# Side-chain replacements in a minibinder for a MaoC-like dehydratase domain

The target is the N-terminal region of a bacterial MaoC-like dehydratase domain-containing protein.

Target sequence: MSLESDFEAIPIGFDLGEWEMILDEETINTYADRMQWKAREVIDKLHCAPPGTSIGLHPRMQFAKFTNLKSAIWAKSEHEFLKPFKMGTKLRIRGKIVDKFVKRGRFYKVAEFEALDENGEVLMRSRETGINVE

Starting binder sequence: SITVTLEFNYDLDKDDDDDDDDDDDADRRLLIHEYAFDYAIQVVPDNSSDTLTIDGVTVTVRKDLHPN

Predicted structure:
């Protein structure tokens, strides 16, 4: 329907669910190759994933819930990395819509995400502001 | 801990983006987000900011290092 109607339907606190990503060697190397990651010692000597390995799931989790968001634009994002992503970790990534507002005729949506390890420790937090421009 | 902050200046007043097939544009914007993020991690000095332009999008990138 209309962009305004879709935007108004999003409640504050809307649950974006919980997705899983296993930071296995194939996943890490696929990301590193695609992004031309230069600091290979992080992977090869420290056995850690680049911090950006999981951030692409955040928009996908939102697209799965808001099927009419075809032209979303990132306005701002903040990512805090609390602990390294060790190779082999099964990340649990959960998110929610925490704010929405209208500014200069544009519809803004704010999502927060957390990535947790298998012990429930938070490895990363983010707060991401997008503009719905469909 | 490390905090990466990205601010995107997308030119929304271009007259060529209104009626287009926007699926390709959304994918491109997602890739720009990932690229700017990795740039912040790998290139921007600790407690510094930088500005880059990727495919017509200007991104202000900031990396802050926090003890413990």
């Amino acid at each position: 329907m209309s962009l305004e109607s879709d935007f108004e339907a999003i409640p504050i606190g809307f649950d974006l669910g919980e997705w899983e990503m296993i930071l296995d060697e194939e996943t890490i190397n696929t990301y590193a190759d695609r992004m031309q990651w230069k600091a290979r010692e992080v992977i090869d000597k420290l056995h850690c994933a680049p911090p950006g390995t999981s951030i692409g799931l955040h928009p996908r989790m939102q697209f799965a819930k808001f099927t009419n968001l075809k032209s979303a634009i990132w306005a701002k994002s903040e990512h805090e990395f609390l602990k390294p992503f060790k190779m082999g970790t099964k990340l649990r990534i959960r998110g929610k819509i925490v704010d929405k507002f209208v500014k200069r005729g544009r519809f803004y949506k704010v999502a927060e995400f957390e990535a947790l390890d298998e012990n429930g420790e938070v490895l990363m937090r983010s707060r991401e502001t997008g503009i719905n421009v469909e | 801990s490390i905090t990466v902050t990205l601010e995107f200046n997308y030119d929304l007043d271009k007259d060529d983006d209104d009626d287009d097939d926007d699926d390709d544009d959304a994918d491109r914007r997602l890739l720009i987000h990932e690229y700017a993020f990795d740039y912040a991690i790998q290139v921007v000095p600790d407690n510094s900011s930088d500005t880059l332009t990727i495919d017509g999008v200007t991104v202000t990138v900031r990396k802050d290092l926090h003890p413990n």

All structures and outcomes here are computed predictions, so experiments might show something different.

## Glycine in place of Asp22, asparagine in place of Asp38

Binder Asp22 has no lasting target contact, while Asp38 hydrogen-bonds to target Tyr31 and touches both it and Trp37. What happens without these two charges?

Result: Predicted affinity is about level, so the starting design remains the template, the best design so far. Asn38 keeps the hydrogen bond and now rests against target Met35, suggesting that the charge is dispensable. Gly22 stays off the interface.

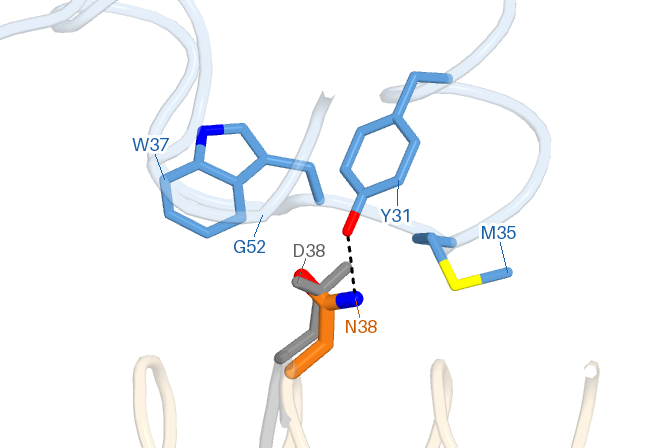
Asparagine (orange) in place of Asp38 (gray), with target Tyr31, Met35 and Trp37 in blue. Here and below, any dashes link polar atoms that lie close in one sampled model; the discussion ignores those that don't recur across predictions.

## Isoleucine in place of Val4, glutamine in place of Ala26

Val4, in the binder's first strand, pairs its backbone with target His79. Ala26, in its second helix, only grazes target Lys70. How do larger side chains fare?

Result: The modelled interface improves, and this variant becomes the template. Ile4 preserves the pairing, while Gln26 reaches target Phe63 and hydrogen-bonds to Ser71 and the Ala72 backbone. The amide's longer reach is a plausible cause, though neither replacement is tested alone.

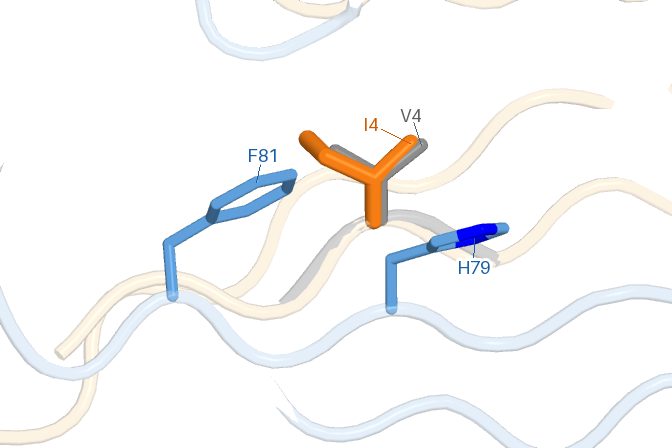
Isoleucine in place of Val4, beside target His79 and Phe81.

## Alanine in place of both Leu6 and Phe37

Binder Leu6 pairs backbones with target Ser77. Phe37, on the second helix, nestles among target Pro51, Gly52, Ile55, His79 and Phe81. What does trimming both do?

Result: Predicted affinity falls sharply. No reliable binding arrangement emerges, perhaps because two methyl groups leave too much hydrophobic space unfilled.

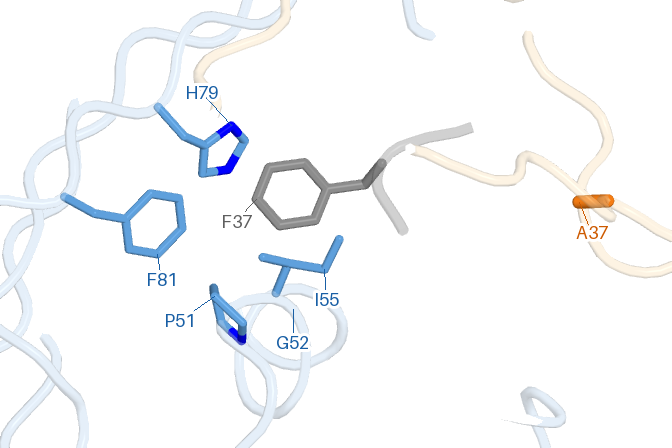
Alanine in place of Phe37, overlaid on the template's pose near target Ile55, His79 and Phe81.

## Leucine in place of Phe8, lysine in place of Phe37

Binder Phe8 lies against target Trp74 and Ala75, pairing backbones with the latter, and Phe37 occupies the patch around target Ile55. What follows when both rings go?

Result: This variant scores far below the template and cannot be placed with confidence. Burying lysine's charge in a largely nonpolar patch is probably costly, though losing Phe8 may contribute.

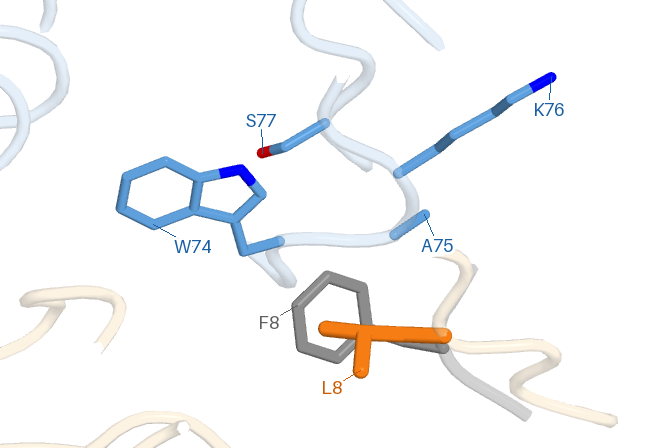
Leucine in place of Phe8, with target Trp74 and Ala75.

## Phenylalanine in place of Glu34, methionine in place of Gln42

Binder Glu34 forms a salt bridge with target Arg34 and touches Met35 and Ile55. Binder Gln42 meets target Trp37 and hydrogen-bonds to the backbone of Lys38 and Ala39. Do nonpolar residues suit these helix positions?

Result: The modelled interface deteriorates greatly. Phe34 touches target Met35, Ile55 and Gly56, and Met42 touches target Trp37 and Ala39, but this packing apparently cannot repay the lost polar bonds.

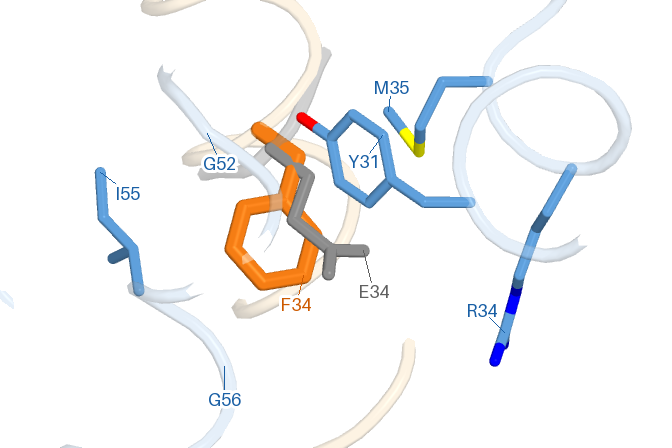
Phenylalanine in place of Glu34, with target Arg34, Met35, Ile55 and Gly56.

## Valine in place of both Ile2 and Thr51

Binder Ile2 pairs backbones with target Phe81, while Thr51, on the second strand, has no regular target partner. Does valine make a difference?

Result: The pair is predicted to be harmless but brings no gain, so the template stands. Val2 retains the pairing, as expected of another strand-friendly branched residue, and Val51 stays uninvolved.

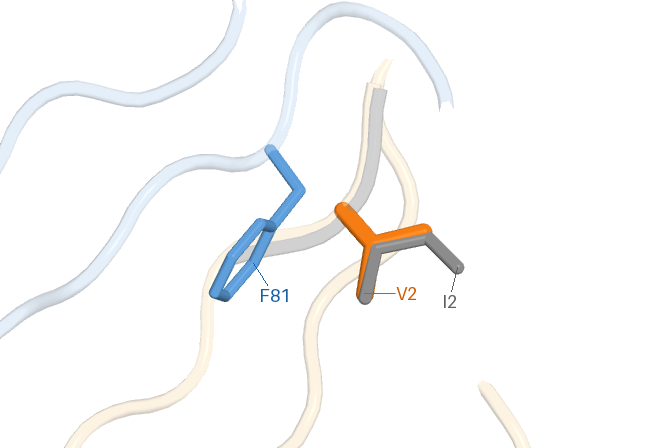
Valine in place of Ile2, next to target Phe81.

## Serine in place of His33, tyrosine in place of Gln42

Binder His33 leans on target Trp74 and hydrogen-bonds to Ser77. Binder Gln42 holds the target loop from Trp37 to Ala39. What comes of shrinking one and enlarging the other?

Result: Predicted affinity drops steeply. Ser33 still touches target Trp74, and Tyr42 lies against the loop, but both positions lose their hydrogen bonds. Either loss could be responsible.

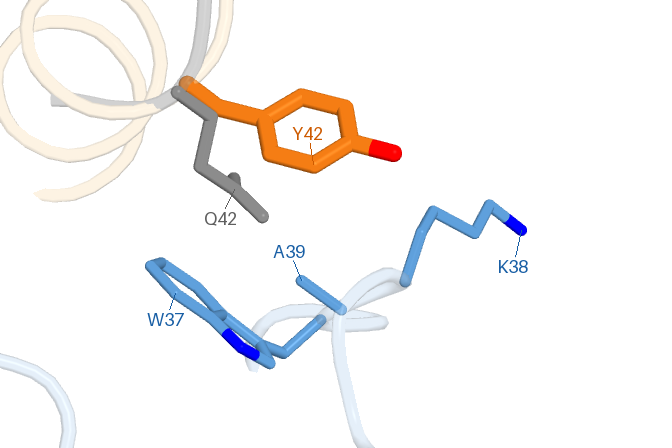
Tyrosine in place of Gln42, with target Trp37, Lys38 and Ala39.

## Leucine in place of Gln42

Binder Gln42 both touches target Trp37 and bonds to the neighboring backbone. What does a nonpolar replacement do on its own?

Result: The variant scores about level with the template, which is retained. Leu42 keeps only the Trp37 contact, so the hydrogen bonds seem expendable. The earlier setbacks may therefore reflect the changes at binder positions 34 and 33, or the shapes of methionine and tyrosine.

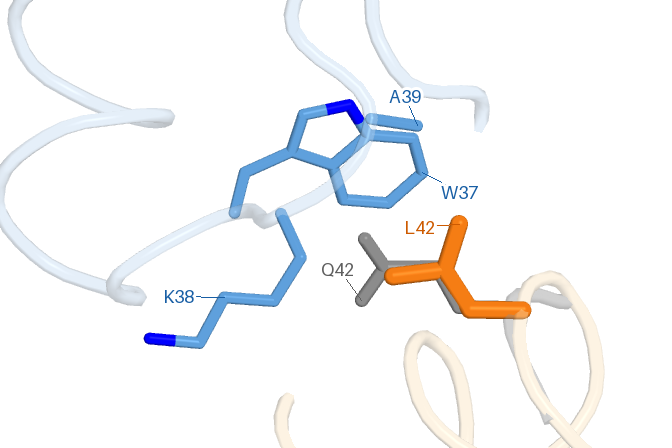
Leucine in place of Gln42, with target Trp37, Lys38 and Ala39.

## Lysine in place of Ile2, glutamine in place of Glu7

Binder Ile2 pairs with target Phe81, and Glu7 makes a salt bridge with target Lys76. How does a more positive strand fare?

Result: It is far inferior by the score, with no dependable placement. Lysine may support the strand less well than a branched residue, and neutral glutamine cannot form the salt bridge.

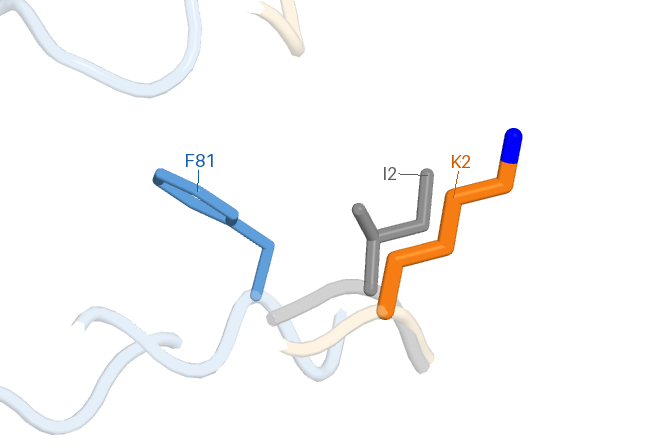
Lysine in place of Ile2, near target Phe81.

## Serine in place of Thr5, alanine in place of Gln26

Binder Thr5 rests on target Glu78, while Gln26 engages target Phe63, Ser71 and Ala72. What is the effect of shortening both?

Result: The modelled interface deteriorates. Ser5 merely brushes the target, Ala26 has no lasting contact, and binder Glu7 loses its salt bridge. This fits a useful role for Gln26 without isolating it.

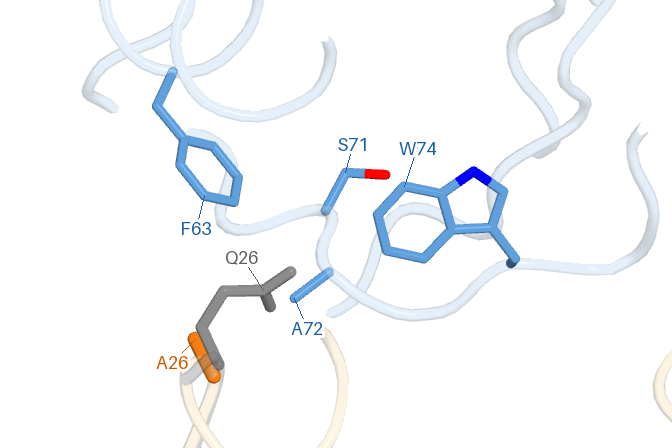
Alanine in place of Gln26, with target Phe63, Ser71 and Ala72.

## Lysine in place of Ile4, glycine in place of Phe37

Binder Ile4 pairs with target His79, which also belongs to the patch beneath binder Phe37. How does this region respond to both replacements?

Result: They are predicted to be very harmful, leaving the binder's position uncertain. Glycine probably empties the patch and loosens the helix, while lysine may add an unwelcome charge nearby.

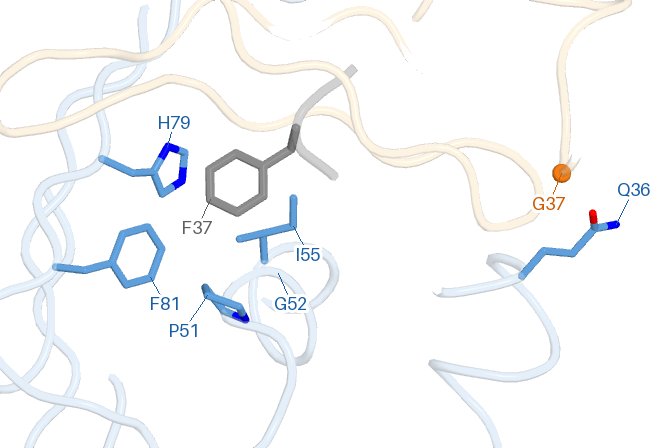
Glycine in place of Phe37, overlaid on the template's pose near target Ile55, His79 and Phe81.

## Glutamate in place of Asp15

Asp15, in the binder's first helix, makes no consistent target contact. Does one extra methylene matter?

Result: Predicted affinity rises, and Glu15 joins the template. It reaches target Ile73, as binder Leu12 now does. Binder Asp16 gains a salt bridge with target Arg106 and a hydrogen bond to the Glu134 backbone. With charge unchanged, the added length or glutamate's greater helix preference likely settles this segment against the target.

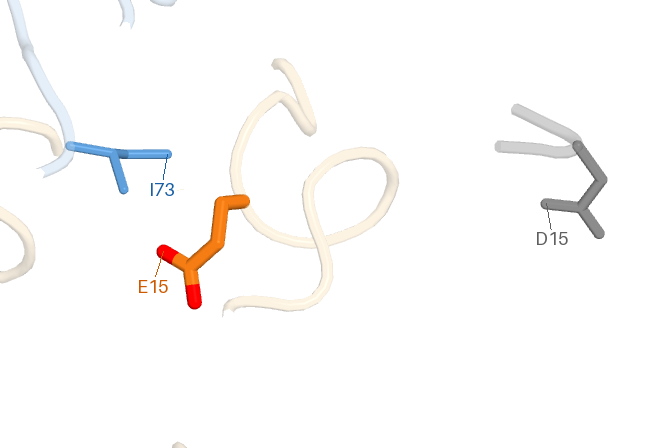
Glutamate in place of Asp15 beside target Ile73, with the old binder overlaid on the new pose.

## Methionine in place of Glu7, phenylalanine in place of Asp16

Binder Glu7 and Asp16 form salt bridges with target Lys76 and Arg106, respectively, and Asp16 also contacts target Val133 and Glu134. What if both turn hydrophobic?

Result: The variant scores far below the template, and no convincing complex forms in the model. Removing the partners of two positive target residues is a likely reason, though phenylalanine's bulk could also interfere.

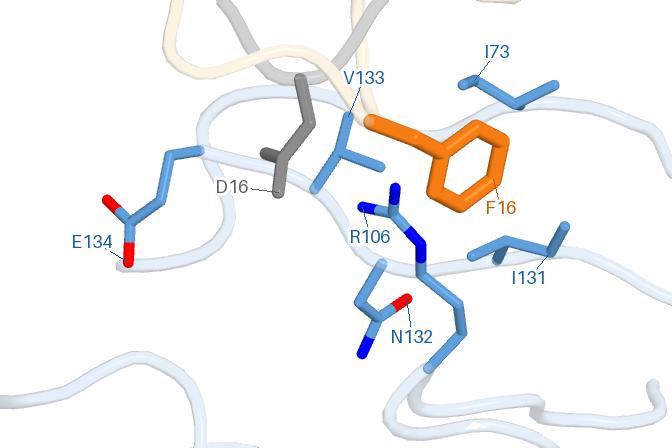
Phenylalanine in place of Asp16, overlaid on the template's pose near target Arg106, Val133 and Glu134.

## Tyrosine in place of Leu30

Binder Leu30 sits against target Gly56 and Trp74. How does an aromatic ring do here?

Result: The replacement is predicted to be harmful. Tyr30 touches target Pro59 instead, binder Gln26 and Arg29 lose hydrogen bonds to target Ser71, and Arg29 leaves target Trp74. The ring seems too large to fit without disturbing its neighbors.

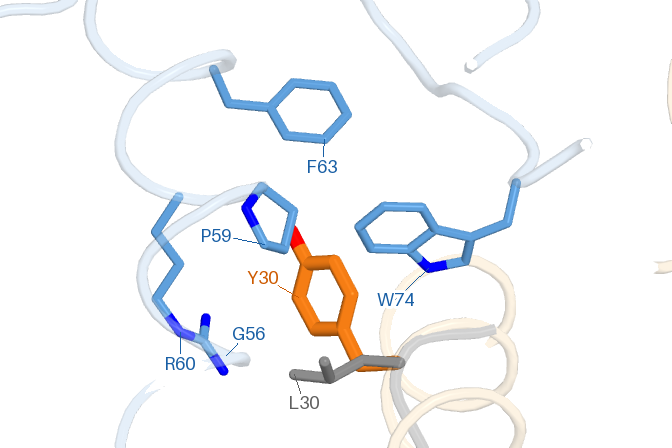
Tyrosine in place of Leu30, with target Gly56, Pro59 and Trp74.

## Valine in place of Phe37

Binder Phe37 spans target Pro51, Gly52, Ile55, His79 and Phe81. What happens with a small branched side chain?

Result: Predicted affinity holds roughly steady, and the template is unchanged. Val37 touches only target Ile55, but binder Ile4 and Ile41 now reach target Phe81, and binder His33 hydrogen-bonds to target His79. These neighbors appear to compensate, so the ring itself looks unnecessary.

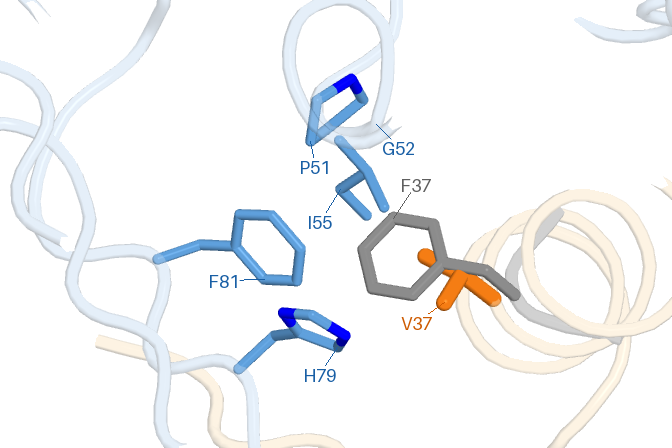
Valine in place of Phe37, with target Ile55, His79 and Phe81.

## Aspartate in place of Glu7, leucine in place of Phe37

Binder Glu7 pairs its charge with target Lys76, and Phe37 covers the patch around target Ile55. What do a shorter acid and a midsized hydrophobe bring?

Result: This variant is superior by the score and becomes the template. Leu37 touches target Ile55, His79 and Phe81, and the neighboring contacts gained with valine reappear. Asp7 touches target Lys76 without a salt bridge. Leucine may fill the patch while letting its neighbors close in, but the two replacements cannot be credited separately.

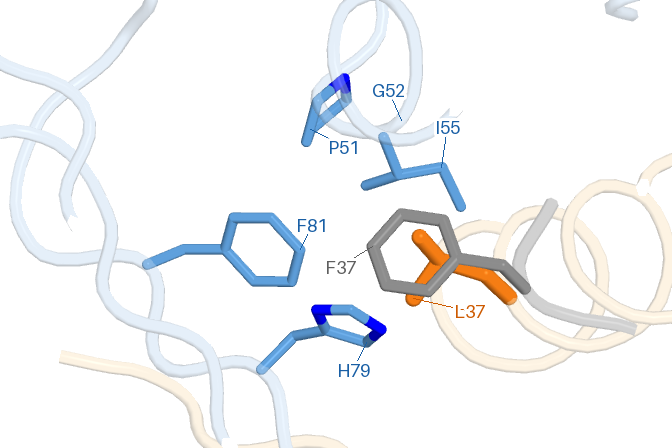
Leucine in place of Phe37, with target Ile55, His79 and Phe81.

## Isoleucine in place of Leu6, phenylalanine in place of His33

Binder Leu6 pairs with target Ser77. Binder His33 now touches target Ile55 and hydrogen-bonds to Trp74, Ser77 and His79. How do similarly sized replacements compare?

Result: Predicted affinity falls. Ile6 keeps the pairing, and Phe33 touches all four target residues plus Glu128, but forms no hydrogen bonds. Broader packing probably cannot substitute for histidine's polar ring, although Ile6 may share the blame.

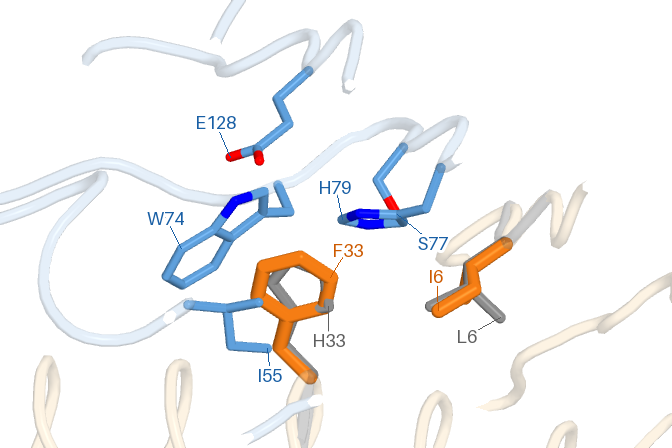
Phenylalanine in place of His33 and isoleucine in place of Leu6, with target Trp74, Ser77 and His79.

## Glutamate in place of Gln42

Binder Gln42 still touches target Trp37 and bonds to the Lys38 and Ala39 backbone. What does exchanging its amide for an acid do?

Result: The modelled interface deteriorates severely, with no trustworthy placement. Since leucine is tolerated here, lost hydrogen bonds alone are an unlikely explanation. A negative charge facing backbone carbonyls is a more plausible one.

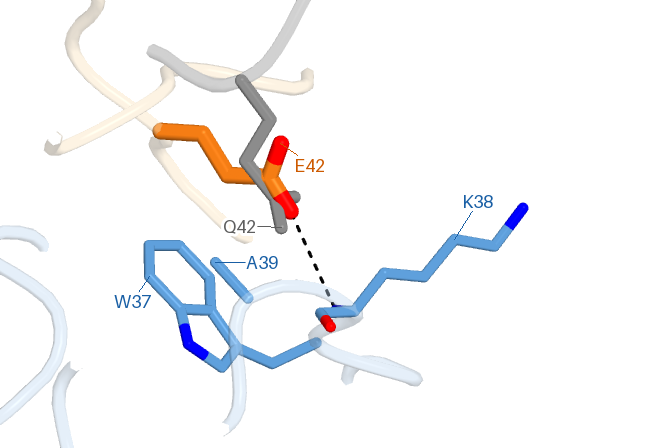
Glutamate in place of Gln42, with target Trp37, Lys38 and Ala39.

## What this target wants from a binder

The best design carries Ile4, Asp7, Glu15, Gln26 and Leu37. It scores far above the start, and its interface is predicted with confidence.

Final binder sequence: SITITLDFNYDLDKEDDDDDDDDDDQDRRLLIHEYALDYAIQVVPDNSSDTLTIDGVTVTVRKDLHPN

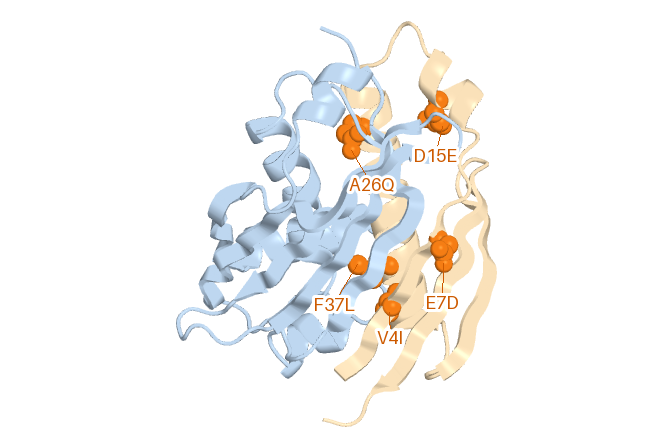
The final complex, with the target pale blue, the binder pale orange and the changed side chains as orange spheres.

The predictions favor a binder strand whose positions 2, 4, 6 and 8 pair with the backbone of target Phe81, His79, Ser77 and Ala75. Alongside it, the second helix does best with leucine at 30 and 37 for packing, glutamine at 26 and histidine at 33 for hydrogen bonds, and glutamate at 34 facing target Arg34. In the first helix, glutamate at 15 reaches target Ile73, and an acid at 16 meets target Arg106. Several of these preferences rest on paired replacements.

Binder position 37 also accepts valine or phenylalanine, and position 42 takes glutamine or leucine. The predictions argue against tyrosine at 30 and glutamate at 42. With less certainty, they also disfavor alanine, glycine or lysine at 37, lysine at 2 or 4, and giving up the acid at 7 opposite target Lys76.